# Editing a minibinder against a TetR family regulator

The target is a TetR family transcriptional regulator from Streptosporangiaceae, or possibly one domain of it.

Target sequence: MVEDHDPLAWLGALLMTAYEVLGKLMGRLPVPISLPIPEGPDGPDAVEAITRARAALRDQPMDDITRSMIDRMCLEWLTVLDLGAMVRLAGAEEWRLEAMSYGINRCFALAEVVGPRLEE

The binder is a 94-residue miniprotein, initially without a reliable predicted pose.

Starting sequence: MEYFSFSSILKILKKIRDELKEFLDVYEELRDSGSDDKEIIKIAIDAAKEFVELSEKVFKSGDEDEAFRLFLRALRSAVSIFSSSGPRFLFRRR

Co-folded model of the target and the binder:
Amino acid sequence: MVEDHDPLAWLGALLMTAYEVLGKLMGRLPVPISLPIPEGPDGPDAVEAITRARAALRDQPMDDITRSMIDRMCLEWLTVLDLGAMVRLAGAEEWRLEAMSYGINRCFALAEVVGPRLEE
Amino acid sequence: MEYFSFSSILKILKKIRDELKEFLDVYEELRDSGSDDKEIIKIAIDAAKEFVELSEKVFKSGDEDEAFRLFLRALRSAVSIFSSSGPRFLFRRR
Repeated sequence: MVEDHDPLAWLGALLMTAYEVLGKLMGRLPVPISLPIPEGPDGPDAVEAITRARAALRDQPMDDITRSMIDRMCLEWLTVLDLGAMVRLAGAEEWRLEAMSYGINRCFALAEVVGPRLEE
Repeated sequence: MEYFSFSSILKILKKIRDELKEFLDVYEELRDSGSDDKEIIKIAIDAAKEFVELSEKVFKSGDEDEAFRLFLRALRSAVSIFSSSGPRFLFRRR
């Protein structure tokens, strides 16, 4: 049975999954970076958390290619978040939803490459 | 899979798998009925079948790193179903 689905809710769930995947990778860095889960009024802001993680990422003792891939994941994540905000403010234009899906896809594709490199 | 955040990710995977199994039943009926968007429907069905297959491999894997890689491939399949080249009717219902 096909149920009524909200595409923004679906993409939001996938975006939070990408955030959790990014957090798992950050925990496997040579100097682990904590990426706290944003929740509640007292919870950390995800944008602030990723911004701090990017700053810490620059100092990691690792190869430039892997570091750059993780930084790209952070940027893609932030970009998708902004697109989602625009969907709420300006409406669910199809190209915005498509752009969100491509950005999330790139986050997961990068994770597939980065994961093995962190285990070497 | 010992981390709290990873168990949350697996929960999401199970939910998507269950929704896609329902989708497959509907889509295969639409395909058999001769839909105008036959090629797009075929692409979506192939992606959904891939997701289901990958999700089953994740659940059966005894190697945490292998399970994680399969999980990421499964998520990419889920995203490709949503893309503009996939079936739009699933996401138009809201």

The site lies mainly on helices from the target's first thirty and last thirty residues, together with nearby loops and the N-terminal tail. Every structure and outcome here is computed, not measured. Edits are always to the binder, and each design is compared with the working design, the best one so far.

## R76Y

What happens when tyrosine replaces arginine in helix 3? R76Y ranks lower than the start. Neither version settles into a dependable pose, so contacts cannot explain the difference.

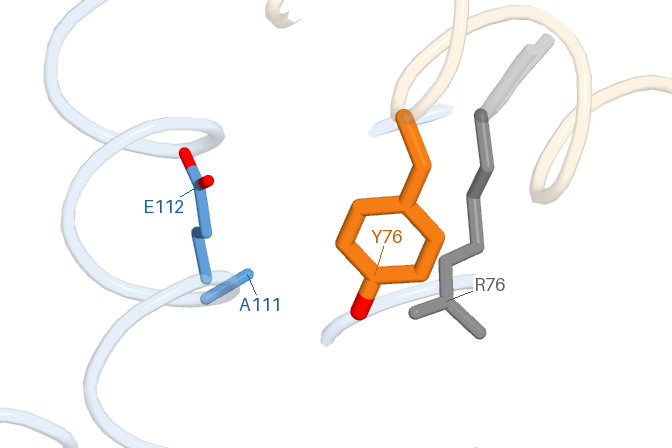
R76Y near target A111 and E112, with the old binder laid onto the new pose (old side chain gray, new orange, target blue). In every panel, a dashed line is a polar contact in that particular model; the text goes by what most predictions agree on, which may be fewer bonds.

## Y3P

How does proline fare in the N-terminal loop? Y3P comes out ahead in the prediction and becomes the working design. A credible pose appears, with P3 against target I37. Proline restricts the backbone, which may help order this end of the binder.

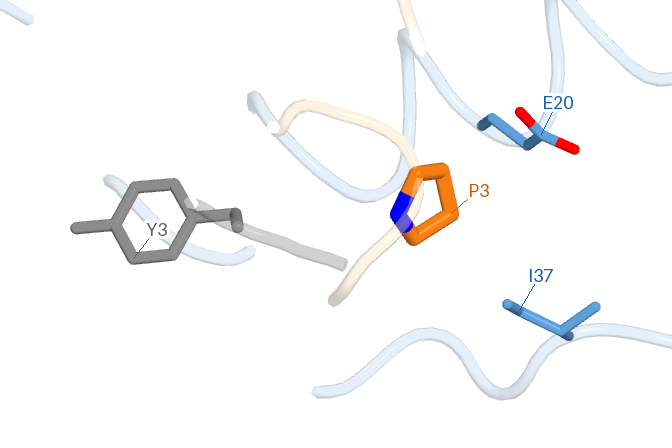
Y3P with target E20 and I37, the old binder laid onto the new pose.

## F71K/F91M

Can lysine and methionine stand in for two phenylalanines? F71K/F91M ranks far worse. F71, in helix 3, only grazed target T17 and V21, while F91, in the C-terminal loop, rested on target P7. Now the pose is uncertain. A charge beside a largely nonpolar patch could be costly, but the two edits cannot be separated.

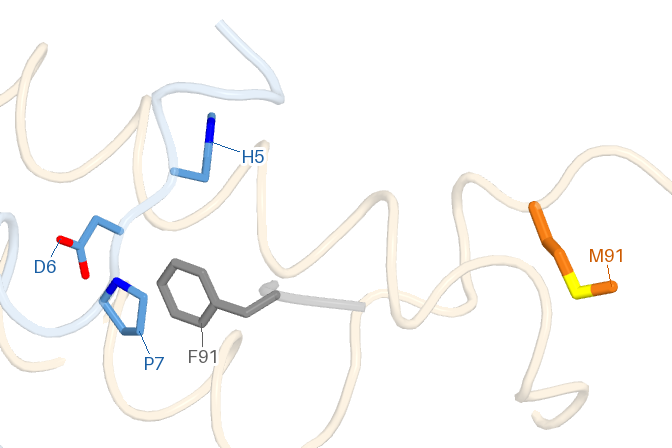
F91M laid onto the earlier pose, with target H5, D6 and P7.

## R73K/S83Q/F91R

What about three polar replacements at once? R73K/S83Q/F91R leaves the ranking essentially unchanged and is not kept. In helix 3, K73 makes a salt bridge with target E112 where R73 had a backbone hydrogen bond. In the following loop, Q83 trades serine's hydrogen bond to target S101 for packing on S101 and Y102. R91 still lies against target P7, so that contact does not require a ring.

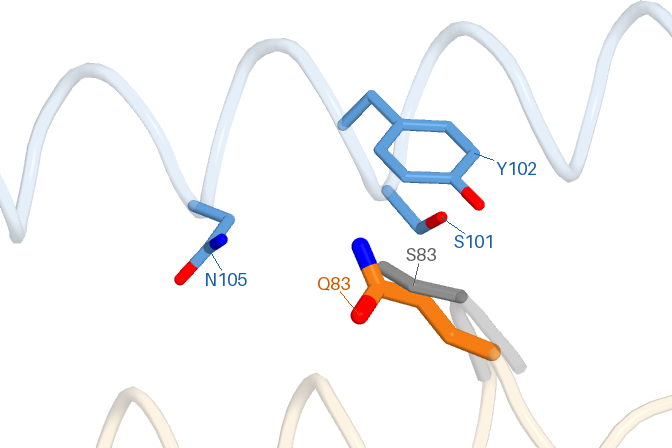
S83Q with target S101, Y102 and N105.

## R76Y/F91W

Do large aromatics suit these two positions? R76Y/F91W is predicted to bind much worse, and no reliable pose remains. In the working design, R76 hydrogen-bonds to target N105, lies across F108 and A109, and forms a salt bridge with E112. Tyrosine cannot supply that charge, though the bulkier W91, replacing the phenylalanine on target P7, may also contribute.

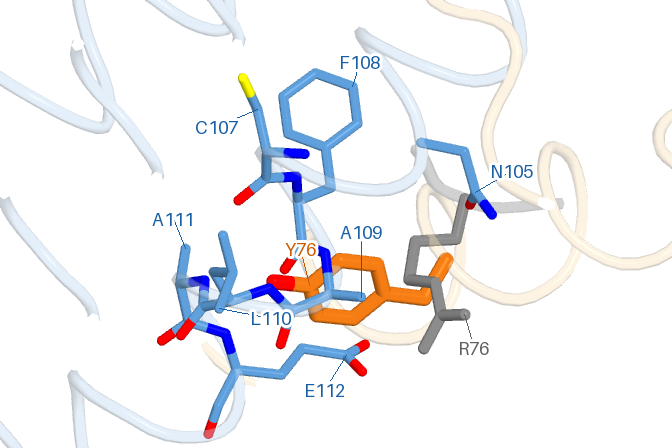
R76Y laid onto the earlier pose, with target N105, F108, A109 and E112 among the residues drawn.

## R73K/F82L/R94D

What follows from two edits in helix 3 and a charge reversal at the C-terminus? R73K/F82L/R94D comes out behind in the prediction, with an uncertain pose. R73 had its backbone hydrogen bond to target E112, F82 sat against target W10 and L11, and R94 had no lasting partner. Leucine may fill that hydrophobic patch less well, but F82L is not tested alone.

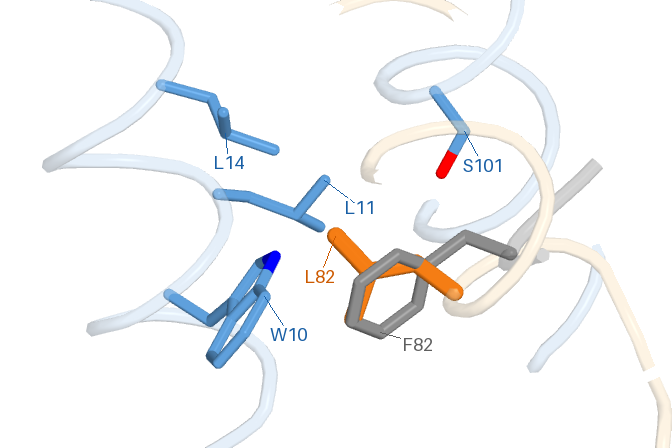
F82L with target W10, L11, L14 and S101.

## S8R/E19V

How does helix 1 respond to gaining a base and losing an acid? S8R/E19V ranks far higher and becomes the working design. S8 had no consistent contact, whereas R8 reaches target E20 to form a salt bridge. V19 touches target W10, as glutamate did, but offers the ring a nonpolar neighbor. Either or both could explain the gain, which comes despite R73 losing its hydrogen bond to target E112.

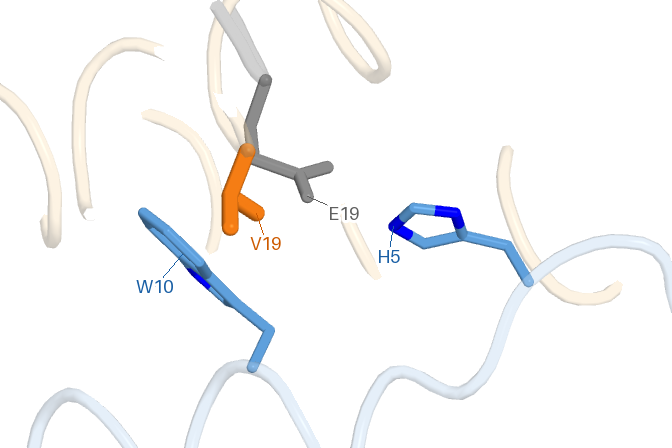
E19V with target H5 and W10.

## R76I

Can isoleucine take over from arginine in helix 3? R76I is predicted to destabilize the complex severely, leaving no dependable pose. Isoleucine could cover target F108 and A109, but cannot reproduce the hydrogen bond to N105 or the salt bridge with E112. This version of the binder seems to rely on those polar links.

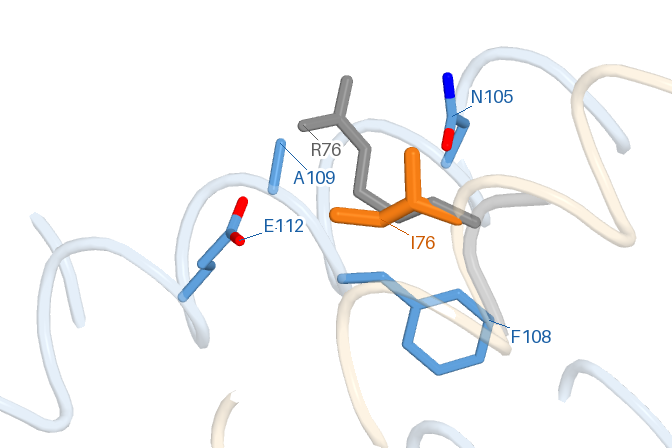
R76I with target N105, F108, A109 and E112.

## F6M/R93Q

What does an edit near each end do? F6M/R93Q ranks better and is carried forward. Position 6, in helix 1, has no persistent contact either way. R93 lay against target M1, while Q93 only brushes V2 and E3. The benefit may be indirect, since binder I12 now meets target T17, and binder F91 adds target D6 and W10.

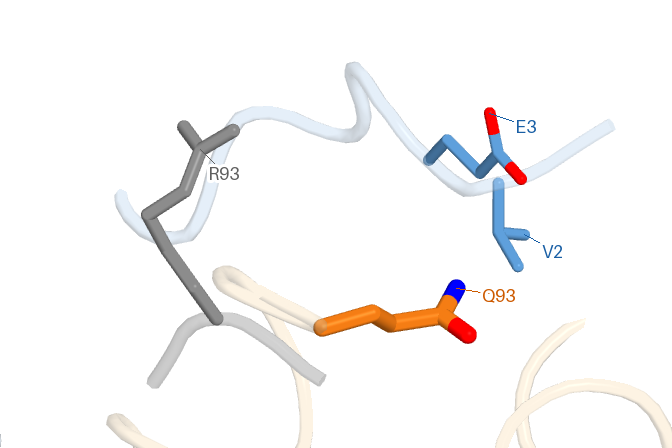
R93Q with target V2 and E3, the old binder laid onto the new pose.

## L75M/R76I/G86L

How does I76 fare with changes beside it and in helix 4? L75M/R76I/G86L ranks about level, so the working design stays. M75 touches target T17 and F108, as leucine did. I76 keeps target F108 and A109 but gives up the polar links, and L86 loses glycine's faint contact with target E98. Elsewhere, binder F4 gains target V21, while binder F23 and P87 leave target W10 and L97, respectively.

R76 is therefore not always indispensable. The companion edits or the newer working design may cushion its loss.

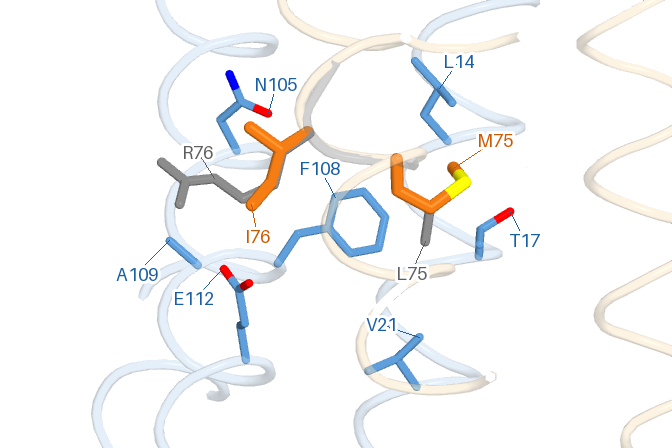
R76I and L75M with target T17, N105, F108, A109 and E112 among the residues drawn.

## K15G/S83Q/F89L

What does Q83 bring alongside edits in helices 1 and 4? K15G/S83Q/F89L is predicted to bind better and becomes the working design. Positions 15 and 89 make no regular target contact before or after. S83 by now only skimmed target E98 and Y102, whereas the longer Q83 settles against S101 and Y102. Binder F91 loses target W10. Glutamine's reach is a plausible benefit, but it is not isolated, and the earlier design containing it was neutral.

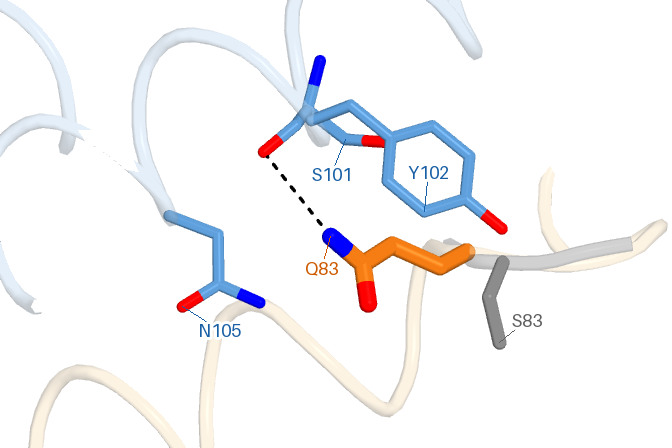
S83Q with target S101, Y102 and N105.

## F4H/A48Y/S85V

What comes of editing two loops and helix 2? F4H/A48Y/S85V ranks lower. F4 lay along target E20 and K24, and S85 made a backbone hydrogen bond to target E98. Neither replacement holds a contact, and position 48 has none either way. Binder L90 gains target P7, but binder F68, P87 and F91 lose target V21, L97 and H5, respectively, suggesting a wider loosening.

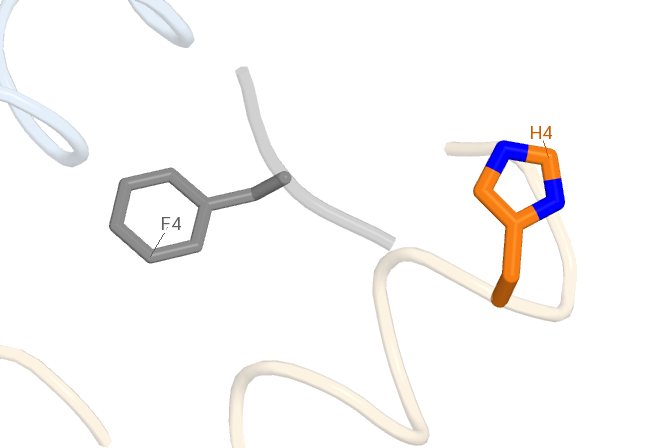
F4H, with the old binder laid onto the new pose and no target residue close enough to draw.

## D65Y

Does tyrosine suit an acidic position in helix 3? D65Y comes out behind in the prediction. D65 formed a salt bridge with target R28, though it also sat near the like-charged E119. Y65 still touches E119 but loses the bridge. Binder R69 also loses its salt bridge with target E119, and binder F68 leaves target L25. This network appears to be worth more than relief from the repulsion.

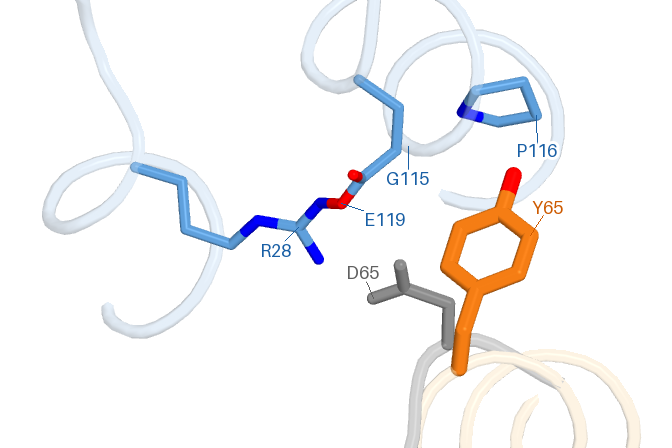
D65Y with target R28, G115, P116 and E119.

## R73K/S85V

How does V85 pair with lysine in helix 3? R73K/S85V ranks worse. K73 turns a marginal contact with target E112 into a salt bridge, but V85 again lacks the backbone hydrogen bond to target E98. Binder P87 leaves target L97 and E98, and binder E22 approaches the like-charged target D4. Branched valine may distort this loop, outweighing the new bridge.

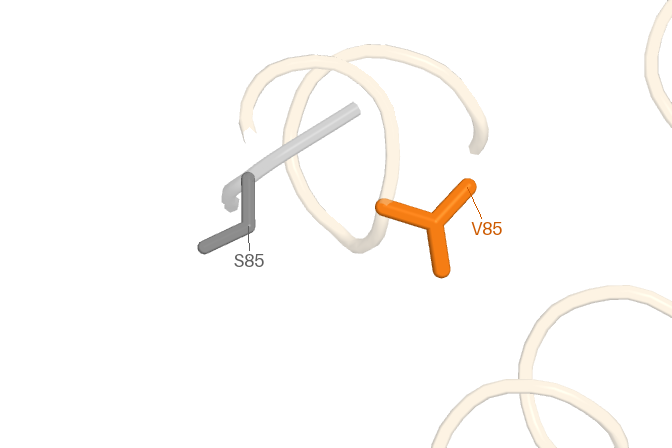
S85V, with the old binder laid onto the new pose and no target residue close enough to draw.

## V26E

What does an acid do farther along helix 1? V26E is predicted to destabilize the complex. V26 nestled against target M1 and V2, while E26 merely grazes H5. Binder R88 gains a salt bridge with target E94, but binder S85 and P87 both let go of target E98. A charged side chain is probably a poor partner for the tail's nonpolar tip.

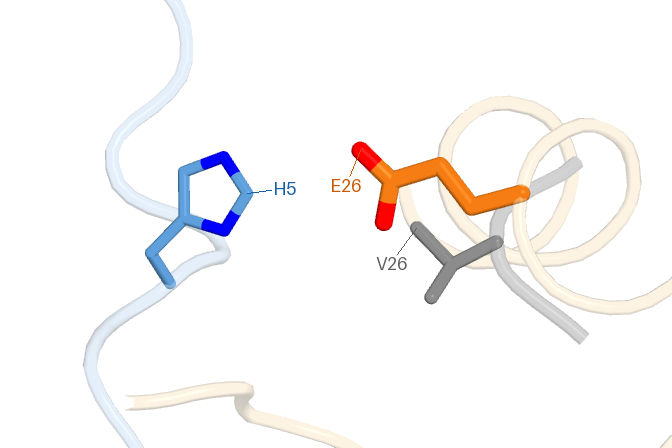
V26E with target H5, the old binder laid onto the new pose.

## L20H/R88Y

How do new rings fare in helices 1 and 4? L20H/R88Y ranks lower. L20 packed against target W10, which the more polar H20 hardly reaches. Y88 spreads over target E94, L97 and E98, where arginine only skimmed E94, and binder R92 gains a salt bridge with that glutamate. However, binder S85 and P87 lose their hold on this helix. Poorer cover of W10 and displacement by tyrosine are both possible causes.

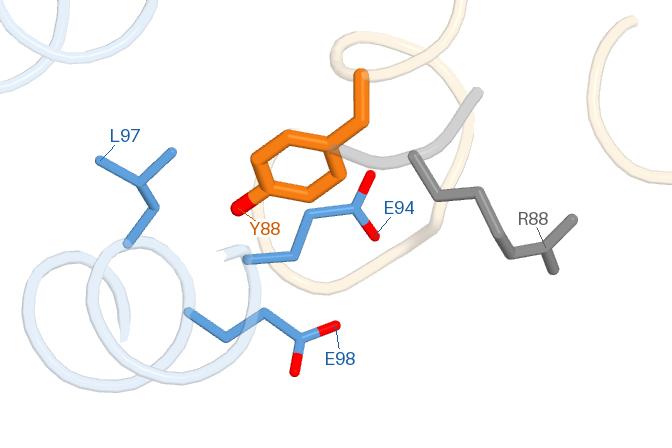
R88Y with target E94, L97 and E98.

## M1S/F4H/L75M

What happens when two N-terminal edits accompany M75? M1S/F4H/L75M is predicted to bind far worse, and the pose shifts. Binder S1 loses methionine's light touch on target S34 and L35, and H4 again lacks phenylalanine's packing on target E20 and K24. M75 retains target T17 and F108. Some contacts form elsewhere, but binder I12 leaves target T17, and binder I16 and V19 leave target W10. The N-terminal edits may unseat helix 1, though none is tested alone.

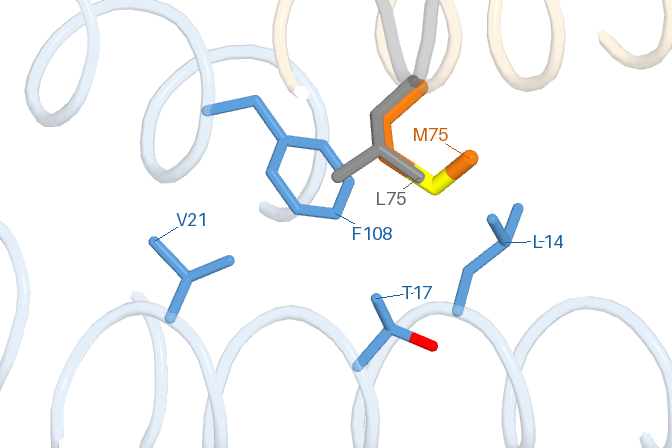
L75M with target L14, T17, V21 and F108.

## What this target wants from a binder

The best design carries Y3P, F6M, S8R, K15G, E19V, S83Q, F89L and R93Q. It ranks far above the start and has a confidently predicted interface.

Final sequence: MEPFSMSRILKILKGIRDVLKEFLDVYEELRDSGSDDKEIIKIAIDAAKEFVELSEKVFKSGDEDEAFRLFLRALRSAVSIFQSSGPRLLFRQR

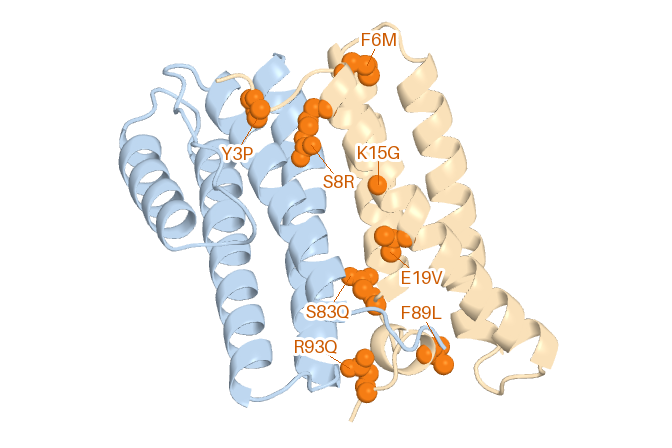
The final complex, with the target pale blue, the binder pale orange and side chains that differ from the start as orange spheres.

The predictions favor a hydrophobic center. Binder I16, V19, L20, F23, A78 and F82 surround target W10. Binder I12, F68, L72, L75 and V79 extend the nonpolar surface across target L14, T17, V21, L25, I104 and F108, although several of these positions are never varied.

Around that center, the predictions favor complementary charges: binder R8 with target E20, E64 with K24, D65 with R28, R69 with E119 and R92 with E3. Arginine is the best-supported choice at binder position 76, where it reaches target N105 and E112, even though one design tolerates its loss.

At the edges, the favored design has a hydrophobic ring at position 4, a nonpolar residue at 26 and glutamine at 83, with binder S85 and P87 seated against target E98. The predictions argue against an acid at 26 and tyrosine at 65 or 76. Histidine at 4 or 20, valine at 85 and leucine at 82 also look unfavorable, but appear only in combinations. A new salt bridge is not expected to help when established packing is lost to make it.